# Side-chain changes at a nanobody interface with a LOV protein

## The target and its site

The target is a putative LOV domain-containing protein from Streptophyta. The site is made mostly of loops, with contributions from helices and a strand. All structures and binding effects described here are predicted by computation, and none has been measured in a laboratory.

Target sequence: MVSLTRIQQSFVLVNPHIPDMPITYASDGFCRLSGYEKAEVEGRNCRFLQGPDTDPAELQKMRLAIEERRPCTVCLLNYRKDGQAFWNSLHIAPVWDSKGQVAYFVGVQLDVTLRGPAACGAAERVKQLGAVGAVRVAVRGLEGDGLRRHPSGSMSHHPSQPPSTGASPAWSPRSV

Starting nanobody (VHH) sequence: EVQLVESGGGLVQAGGSLRLSCVASGIDIGDNVMAWYRQPPGNERDWVATILTATGSYADSVKGRFTVSRDNAKNTLYLQMNSLEPEDTATYYCWDTYFRIWGQGTLVTVSS

Structure prediction before any mutation:
């Protein structure tokens, strides 16, 4: 049995169906890495980690992958709450619901500062993919996937899509 | 066009105070994550403070002396700078993380 709270990796879940893709869950690992409390960051887009030296080309890669509903890895210069910079090897992947629709995106952070940005390689990706898998299992368990998977009834998980002002479809500051 | 315009800089003696303003036009700053940076003469731009909704975070060198705040009715970000030291001499810049834009800067000179 896997639950979100037992996953040790630094990760967040964001909801792409809410304007500006806010964080809906921040792991304890994320809070330790970033220096922010859960209450400070849940409900916000992750761009608060960025700063002026964050590479816009990497942000663009992320935006396009999200639009195309595909995974990607980017290397971002991010900033802790205390202003300390760190290199974030960020892997983003869709998390699907039982109907095959994207319910969330998961972002798994790996601090590669000691090795530098060149360390955003395949070995780090294996750790990130393990975390993505654990998150997908945990989310599917919350939808009652296990023993109750049959046609007699299902829990509603309809994405709420109310009309809203200025919905931003991407996790990029260039979405404006 | 979106713009950030800083003001309030000037010459001040050590121990004095200044309040910097960053007025946004062409947007509402709302609850955008915004920051202050400074560039001392001949040096790189350094982070000073960030505001995330209701809370500010600060570089160690300014903690307890500087306060970041915003007034959404005036569409303005502030930096209150107390107990100024000569090492605080710099051009101060406002940064909006959402729009990824800088202001033009305001010079603060702290004399001993």
């Amino acid at each position: 049995m896997v639950s979100l709270t037992r996953i040790q990796q630094s990760f967040v879940l964001v909801n792409p169906h809410i304007p500006d893709m806010p964080i809906t869950y921040a792991s304890d690992g994320f809070c330790r890495l970033s220096g922010y409390e859960k209450a400070e960051v849940e409900g916000r887009n992750c761009r608060f980690l960025q700063g002026p030296d964050t590479d816009p080309a990497e942000l663009q890669k992320m935006r396009l992958a999200i639009e195309e509903r595909r995974p990607c890895t980017v290397c971002l210069l991010n900033y802790r709450k205390d202003g300390q910079a760190f290199w974030n090897s960020l892997h983003i992947a869709p998390v699907w619901d039982s109907k095959g629709q994207v319910a969330y995106f998961v972002g798994v952070q790996l601090d590669v500062t000691l090795r530098g940005p060149a360390a955003c390689g395949a070995a780090e990706r294996v750790k990130q993919l393990g975390a993505v898998g654990a998150v997908r299992v945990a989310v599917r368990g919350l939808e009652g996937d296990g023993l109750r998977r049959h046609p007699s009834g299902s829990m509603s998980h309809h994405p709420s899509q109310p009309p809203s002002t200025g919905a931003s479809p991407a996790w990029s500051p260039r979405s404006v | 066009e979106v713009q950030l315009v800083e003001s309030g800089g000037g010459l001040v003696q050590a121990g004095g105070s200044l309040r910097l303003s960053c007025v946004a036009s062409g947007i509402d700053i709302g609850d955008n994550v915004m920051a202050w940076y400074r560039q001392p003469p001949g040096n790189e731009r350094d982070w000073v403070a960030t505001i995330l909704t209701a809370t500010g975070s600060y570089a160690d060198s300014v903690k307890g002396r500087f306060t970041v705040s915003r007034d959404n009715a005036k569409n303005t970000l502030y930096l209150q700078m107390n107990s100024l030291e000569p090492e605080d001499t710099a051009t101060y810049y406002c940064w909006d993380t959402y729009f990824r834009i800088w202001g033009q800067g305001t010079l603060v000179t702290v004399s001993s």

Residues are numbered sequentially along each chain, not by an antibody scheme. In the starting complex, the binder's CDR1 and CDR2 loops meet target Tyr36, Glu40, Arg44, Phe48 and Lys81. CDR3 lies against target Arg47, Leu59 and the loop running from Gln50 to Thr54. The framework also takes part, with binder Tyr37 and Trp102 against target Pro52, and binder Trp47 against target Asp82 and Gly83.

## Binder Arg100 and the CDR1 and CDR2 loops

The R100V mutant is predicted to bind far more loosely than the starting design, which remains the current lead. Binder Arg100, in CDR3, hydrogen-bonds to target Gln50 and to the backbone of Gly51 and Thr54, and rests against Leu59. With valine, the binder cannot be placed reliably on the target. A short, nonpolar side chain presumably lacks both the reach and the hydrogen-bond donors to engage this loop.

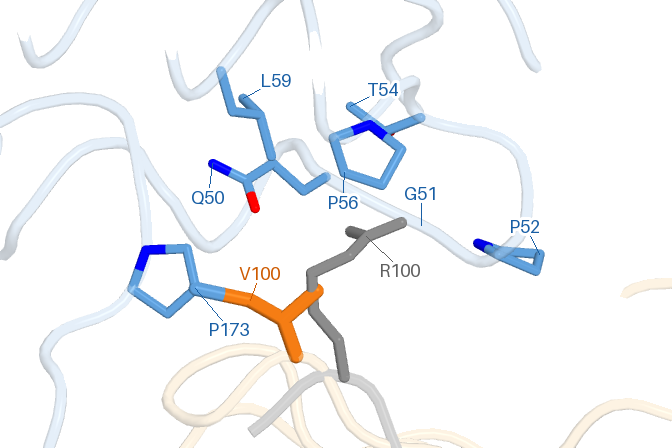
R100V near target Gln50, Gly51, Thr54 and Leu59, with the old side chain in gray, the new one in orange and target residues in blue. Here and below, any dashes link polar atoms that lie close in one sampled model; only those that persist from model to model count as bonds in the text.

For N32Y, in CDR1, the computed effect on binding is strongly unfavorable. Binder Asn32 has no steady contact with the target, yet the tyrosine mutant has no well-defined binding mode. Direct contacts do not explain the loss, although a bulky ring might distort CDR1.

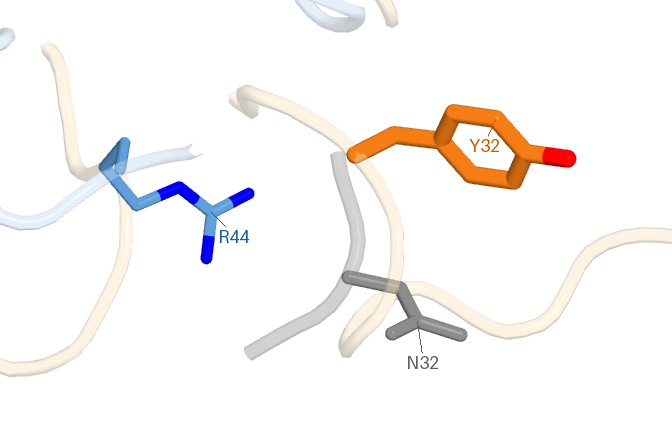
N32Y shown with target Arg44.

With L52I in CDR2, the binder is expected to underperform the current lead. Binder Leu52 nestles among target Tyr36, Glu40, Arg44 and Phe48, whereas isoleucine leaves the complex uncertain. The two side chains match in size and are both hydrophobic, which suggests that shape matters: isoleucine branches closer to the backbone and may fit this patch less well.

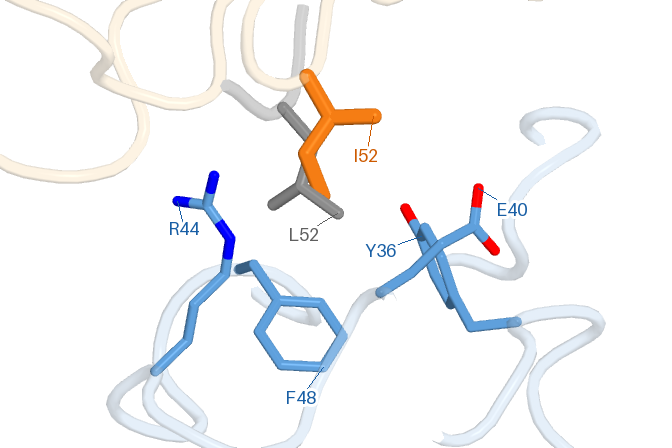
L52I with target Tyr36, Glu40, Arg44 and Phe48.

A54S, also in CDR2, is probably indistinguishable from the current lead in predicted binding. Neither alanine nor serine holds a steady contact with the target, so the added hydroxyl has no evident partner there. The binder shifts its placement without a clear benefit, and Ala54 is retained.

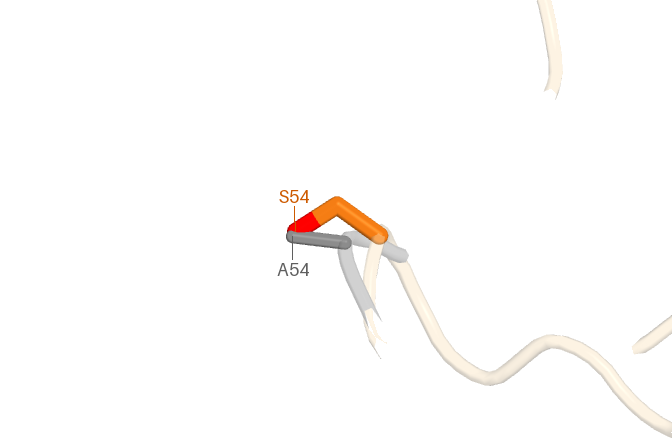
A54S, with no target residue close enough to be drawn.

The modelled effect of D31F, in CDR1, is a large loss of binding. Binder Asp31 makes a backbone hydrogen bond with target Arg44, and no dependable complex emerges with phenylalanine. A backbone bond could in principle survive the mutation, so the cost may come from replacing a negative charge near the arginine with a large hydrophobic ring.

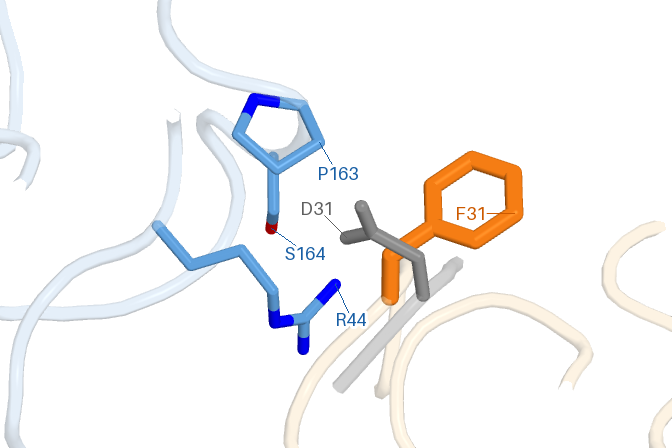
D31F with target Arg44, Pro163 and Ser164.

A binder carrying T53I is predicted to fall far behind the current lead. Binder Thr53, in CDR2, hydrogen-bonds to target Arg44, and the mutant finds no convincing position on the target. Isoleucine keeps the branching of threonine but is larger and has no hydroxyl, so the lost bond, the added bulk or both may be responsible.

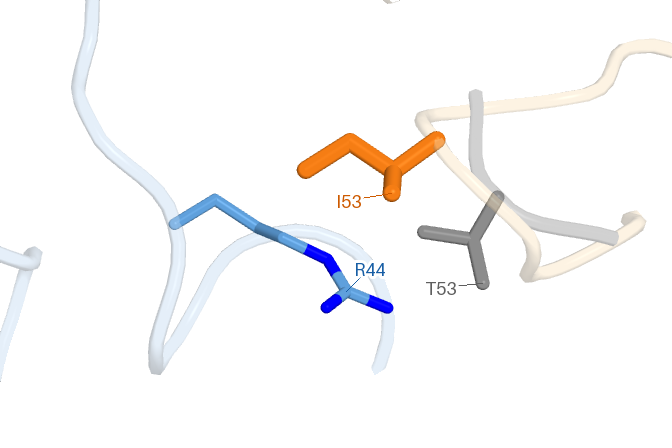
T53I shown with target Arg44.

S57E is computed to bind much more weakly than the current lead. Binder Ser57, in CDR2, lies against target Lys81 and hydrogen-bonds to its backbone, while the glutamate mutant cannot be placed with confidence. Although an acid might seem to suit a lysine neighbor, glutamate probably cannot reproduce the close approach of a small hydroxyl to the main chain.

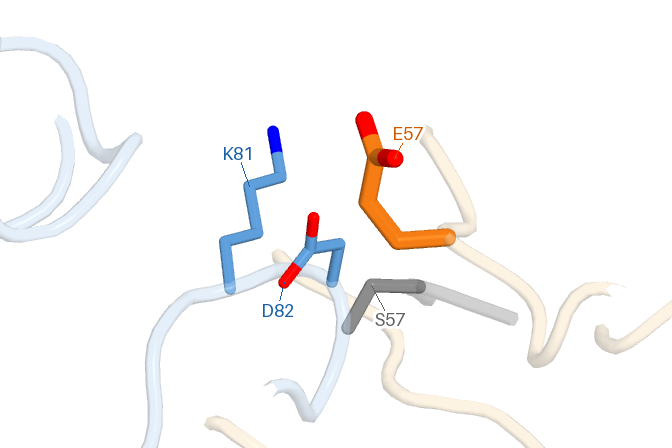
S57E with target Lys81 and Asp82.

For R100L, the predicted effect is strongly unfavorable. The arginine's hydrogen bonds to target Gln50, Gly51 and Thr54 give way to a poorly defined complex. Leucine is longer than valine and could in principle suit target Leu59, but hydrophobic contact alone appears insufficient. The starting design is still the current lead.

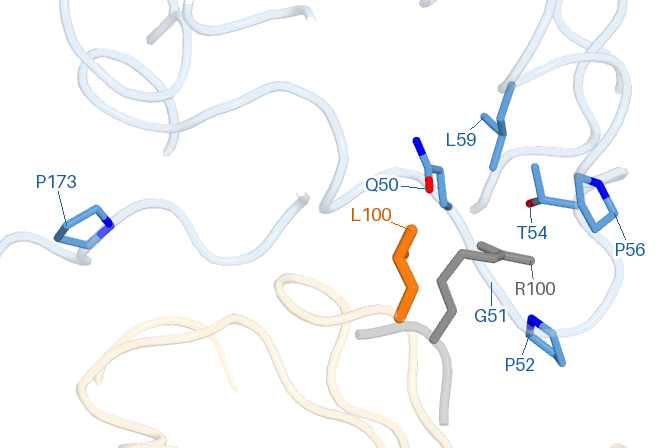
R100L with target Gln50, Gly51, Pro52, Thr54 and Leu59.

## CDR3 beside target Arg47, and the CDR2 contacts

With Y98D included, the binder is expected to outbind the current lead by a wide margin. Binder Tyr98, in CDR3, simply leans against target Arg47. Aspartate keeps that contact, also reaches target Arg174, and forms salt bridges with both. Binder Arg100 additionally gains a hydrogen bond to the backbone of target Pro52. Charge complementarity is the likely explanation, since a carboxylate can pair with these arginines as a neutral ring cannot. The Y98D mutant becomes the current lead.

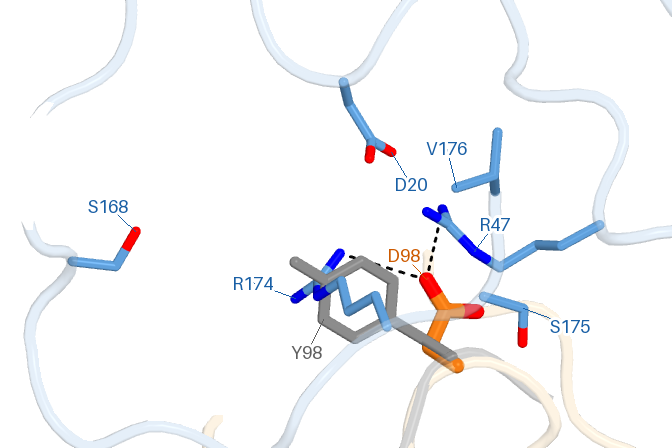
Y98D with target residues including Arg47 and Arg174.

L52P, added to Y98D, is predicted to loosen binding. In the current lead, binder Leu52 touches target Tyr36, Arg44 and Phe48. Proline keeps only the Tyr36 contact, and neighboring binder Thr53 loses its hydrogen bond to Arg44. Together with the isoleucine result, this suggests that the patch suits the particular reach and shape of leucine.

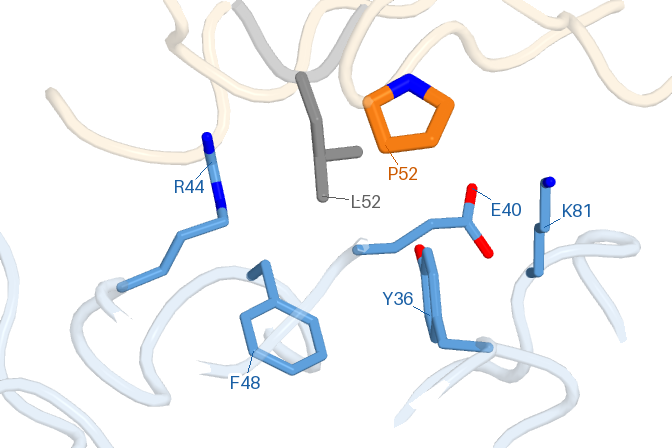
L52P with target Tyr36, Glu40, Arg44, Phe48 and Lys81.

The computed effect of S57G is highly unfavorable. Glycine removes the side chain at the point where the binder meets target Lys81 and its backbone, and the binding mode becomes uncertain. Since both a larger and a smaller residue fare badly, serine probably contributes a specific interaction beyond merely being small.

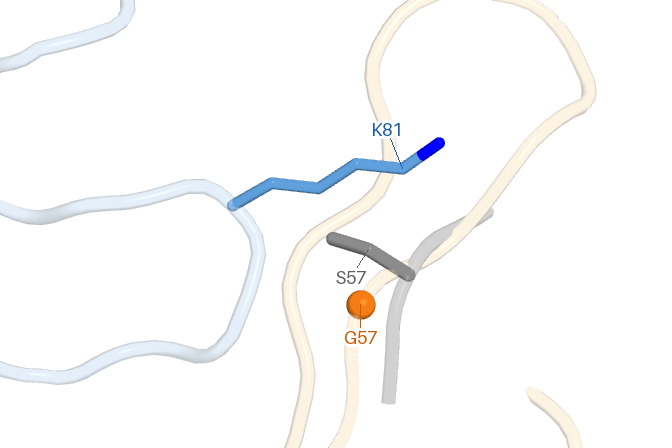
S57G shown with target Lys81.

With F99Y in CDR3, predicted binding tracks the current lead closely. Binder Phe99 only grazes target Arg174, whereas tyrosine sits more fully against it. The fuller contact brings no clear advantage, so either aromatic ring seems acceptable, and Phe99 stays.

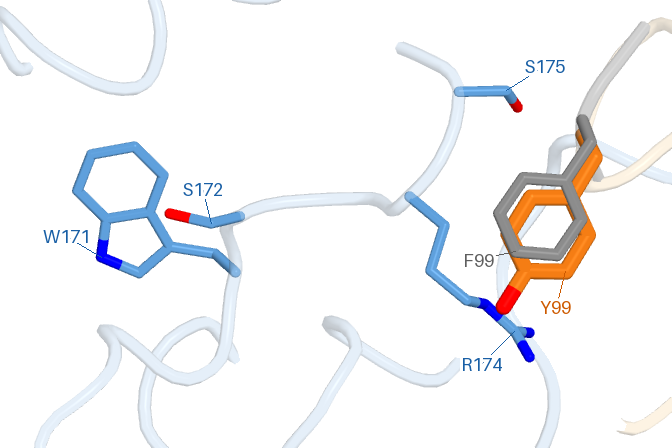
F99Y with target Trp171, Ser172, Arg174 and Ser175.

## CDR3 between the target's Gln50 loop and Arg174

R100Q is modelled as a far looser binder than the current lead. Here binder Arg100 hydrogen-bonds to target Gln50 and the backbone of Gly51, Pro52 and Thr54 while touching Leu59. Glutamine yields no reliable complex. Polarity alone is apparently not enough, as the amide is shorter than arginine and lacks its charged guanidinium group.

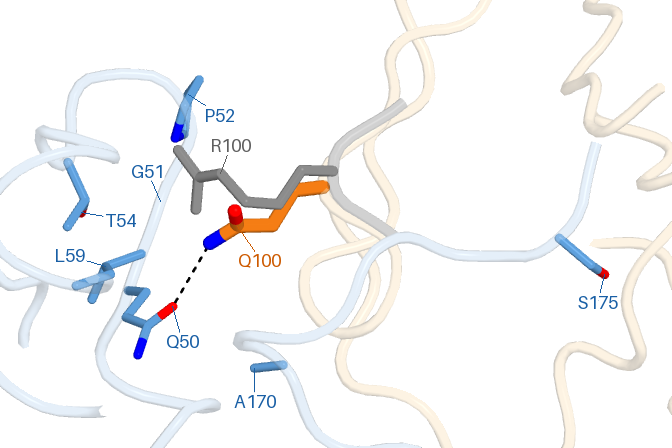
R100Q with target Gln50, Gly51, Pro52, Thr54 and Leu59.

For F99L, the predicted effect on binding is unfavorable. Like phenylalanine, leucine makes only glancing contact with target Arg174, and it also brushes Val176, but binder Asp98 loses its salt bridge to Arg174. Because tyrosine is tolerated, an aromatic ring at position 99 may help hold that arginine within reach of the aspartate.

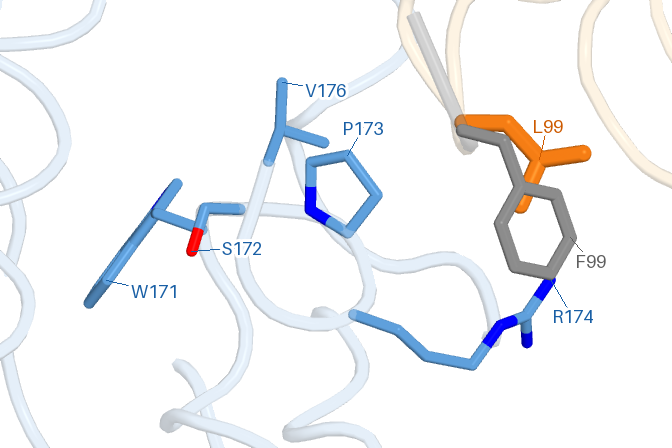
F99L with target Trp171, Pro173, Arg174 and Val176.

When R100L is made on the Y98D background, the binder is expected to underperform the current lead severely. Leucine cannot supply the arginine's hydrogen bonds to the target's Gln50 loop, and once again no trustworthy placement is found. The salt bridges offered by binder Asp98 do not appear to compensate.

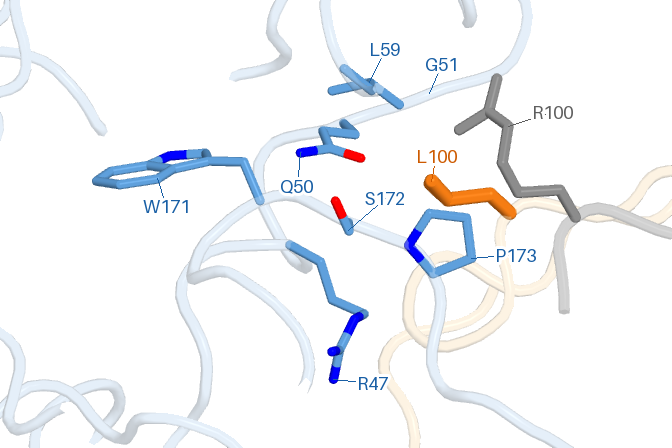
R100L with target Arg47, Gln50, Gly51 and Leu59.

T97N is predicted to bind more tightly than the current lead. In that design, binder Thr97 in CDR3 rests against target Gln50 without hydrogen-bonding to it. Asparagine forms hydrogen bonds to the backbone of target Arg47 and Gln50, plausibly because its amide extends farther than the threonine hydroxyl. The mutation is carried forward.

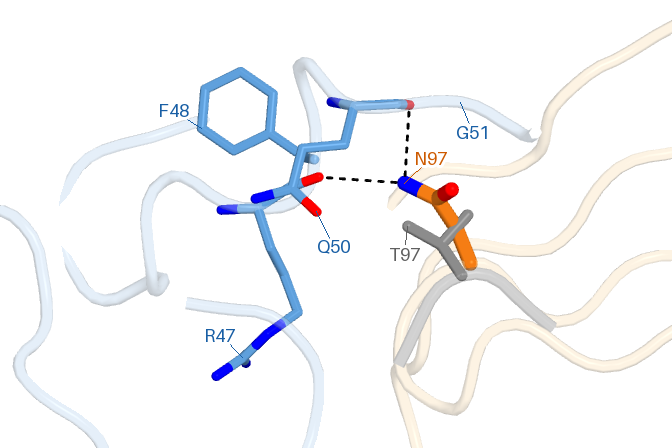
T97N with target Arg47, Phe48, Gln50 and Gly51.

## The assembled interface

The best design overall is Y98D+T97N. It is predicted to bind far better than the starting nanobody, although confidence in the modelled interface is only moderate.

Final sequence: EVQLVESGGGLVQAGGSLRLSCVASGIDIGDNVMAWYRQPPGNERDWVATILTATGSYADSVKGRFTVSRDNAKNTLYLQMNSLEPEDTATYYCWDNDFRIWGQGTLVTVSS

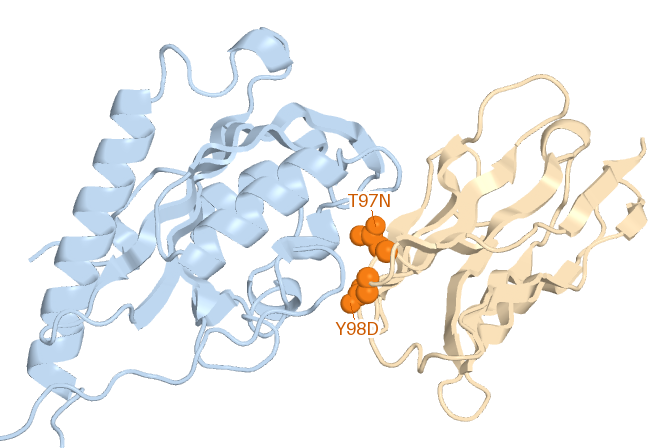
The whole final complex, with the target in pale blue, the binder in pale orange and the side chains changed by Y98D+T97N as orange spheres.

The predictions favor a polar CDR3 matched to the target's charges and exposed backbone. Binder Asp98 pairs with target Arg47 and Arg174, and an aromatic residue at position 99 appears to support that arrangement. Binder Asn97 bonds to the backbone of target Arg47 and Gln50, while the long side chain of binder Arg100 engages the backbone of Gly51, Pro52 and Thr54.

Around target Arg44, the predictions favor keeping binder Asp31, which also forms a salt bridge with it in the final complex, and the hydroxyl of binder Thr53. Leucine is preferred at binder position 52, against target Tyr36 and Phe48, and serine at position 57, against the backbone of target Lys81. Binder Val33, Tyr37, Trp47, Trp95 and Trp102 supply further packing, but their importance is untested.

The predictions argue against shorter, uncharged replacements for binder Arg100, bulky aromatics at positions 31 and 32, isoleucine or proline at 52, loss of the hydroxyl at 53 or 57, and leucine at 99. They favor a binder that preserves its fit in CDR1 and CDR2 while offering an acid to the target's arginines and hydrogen-bonding groups to its main chain.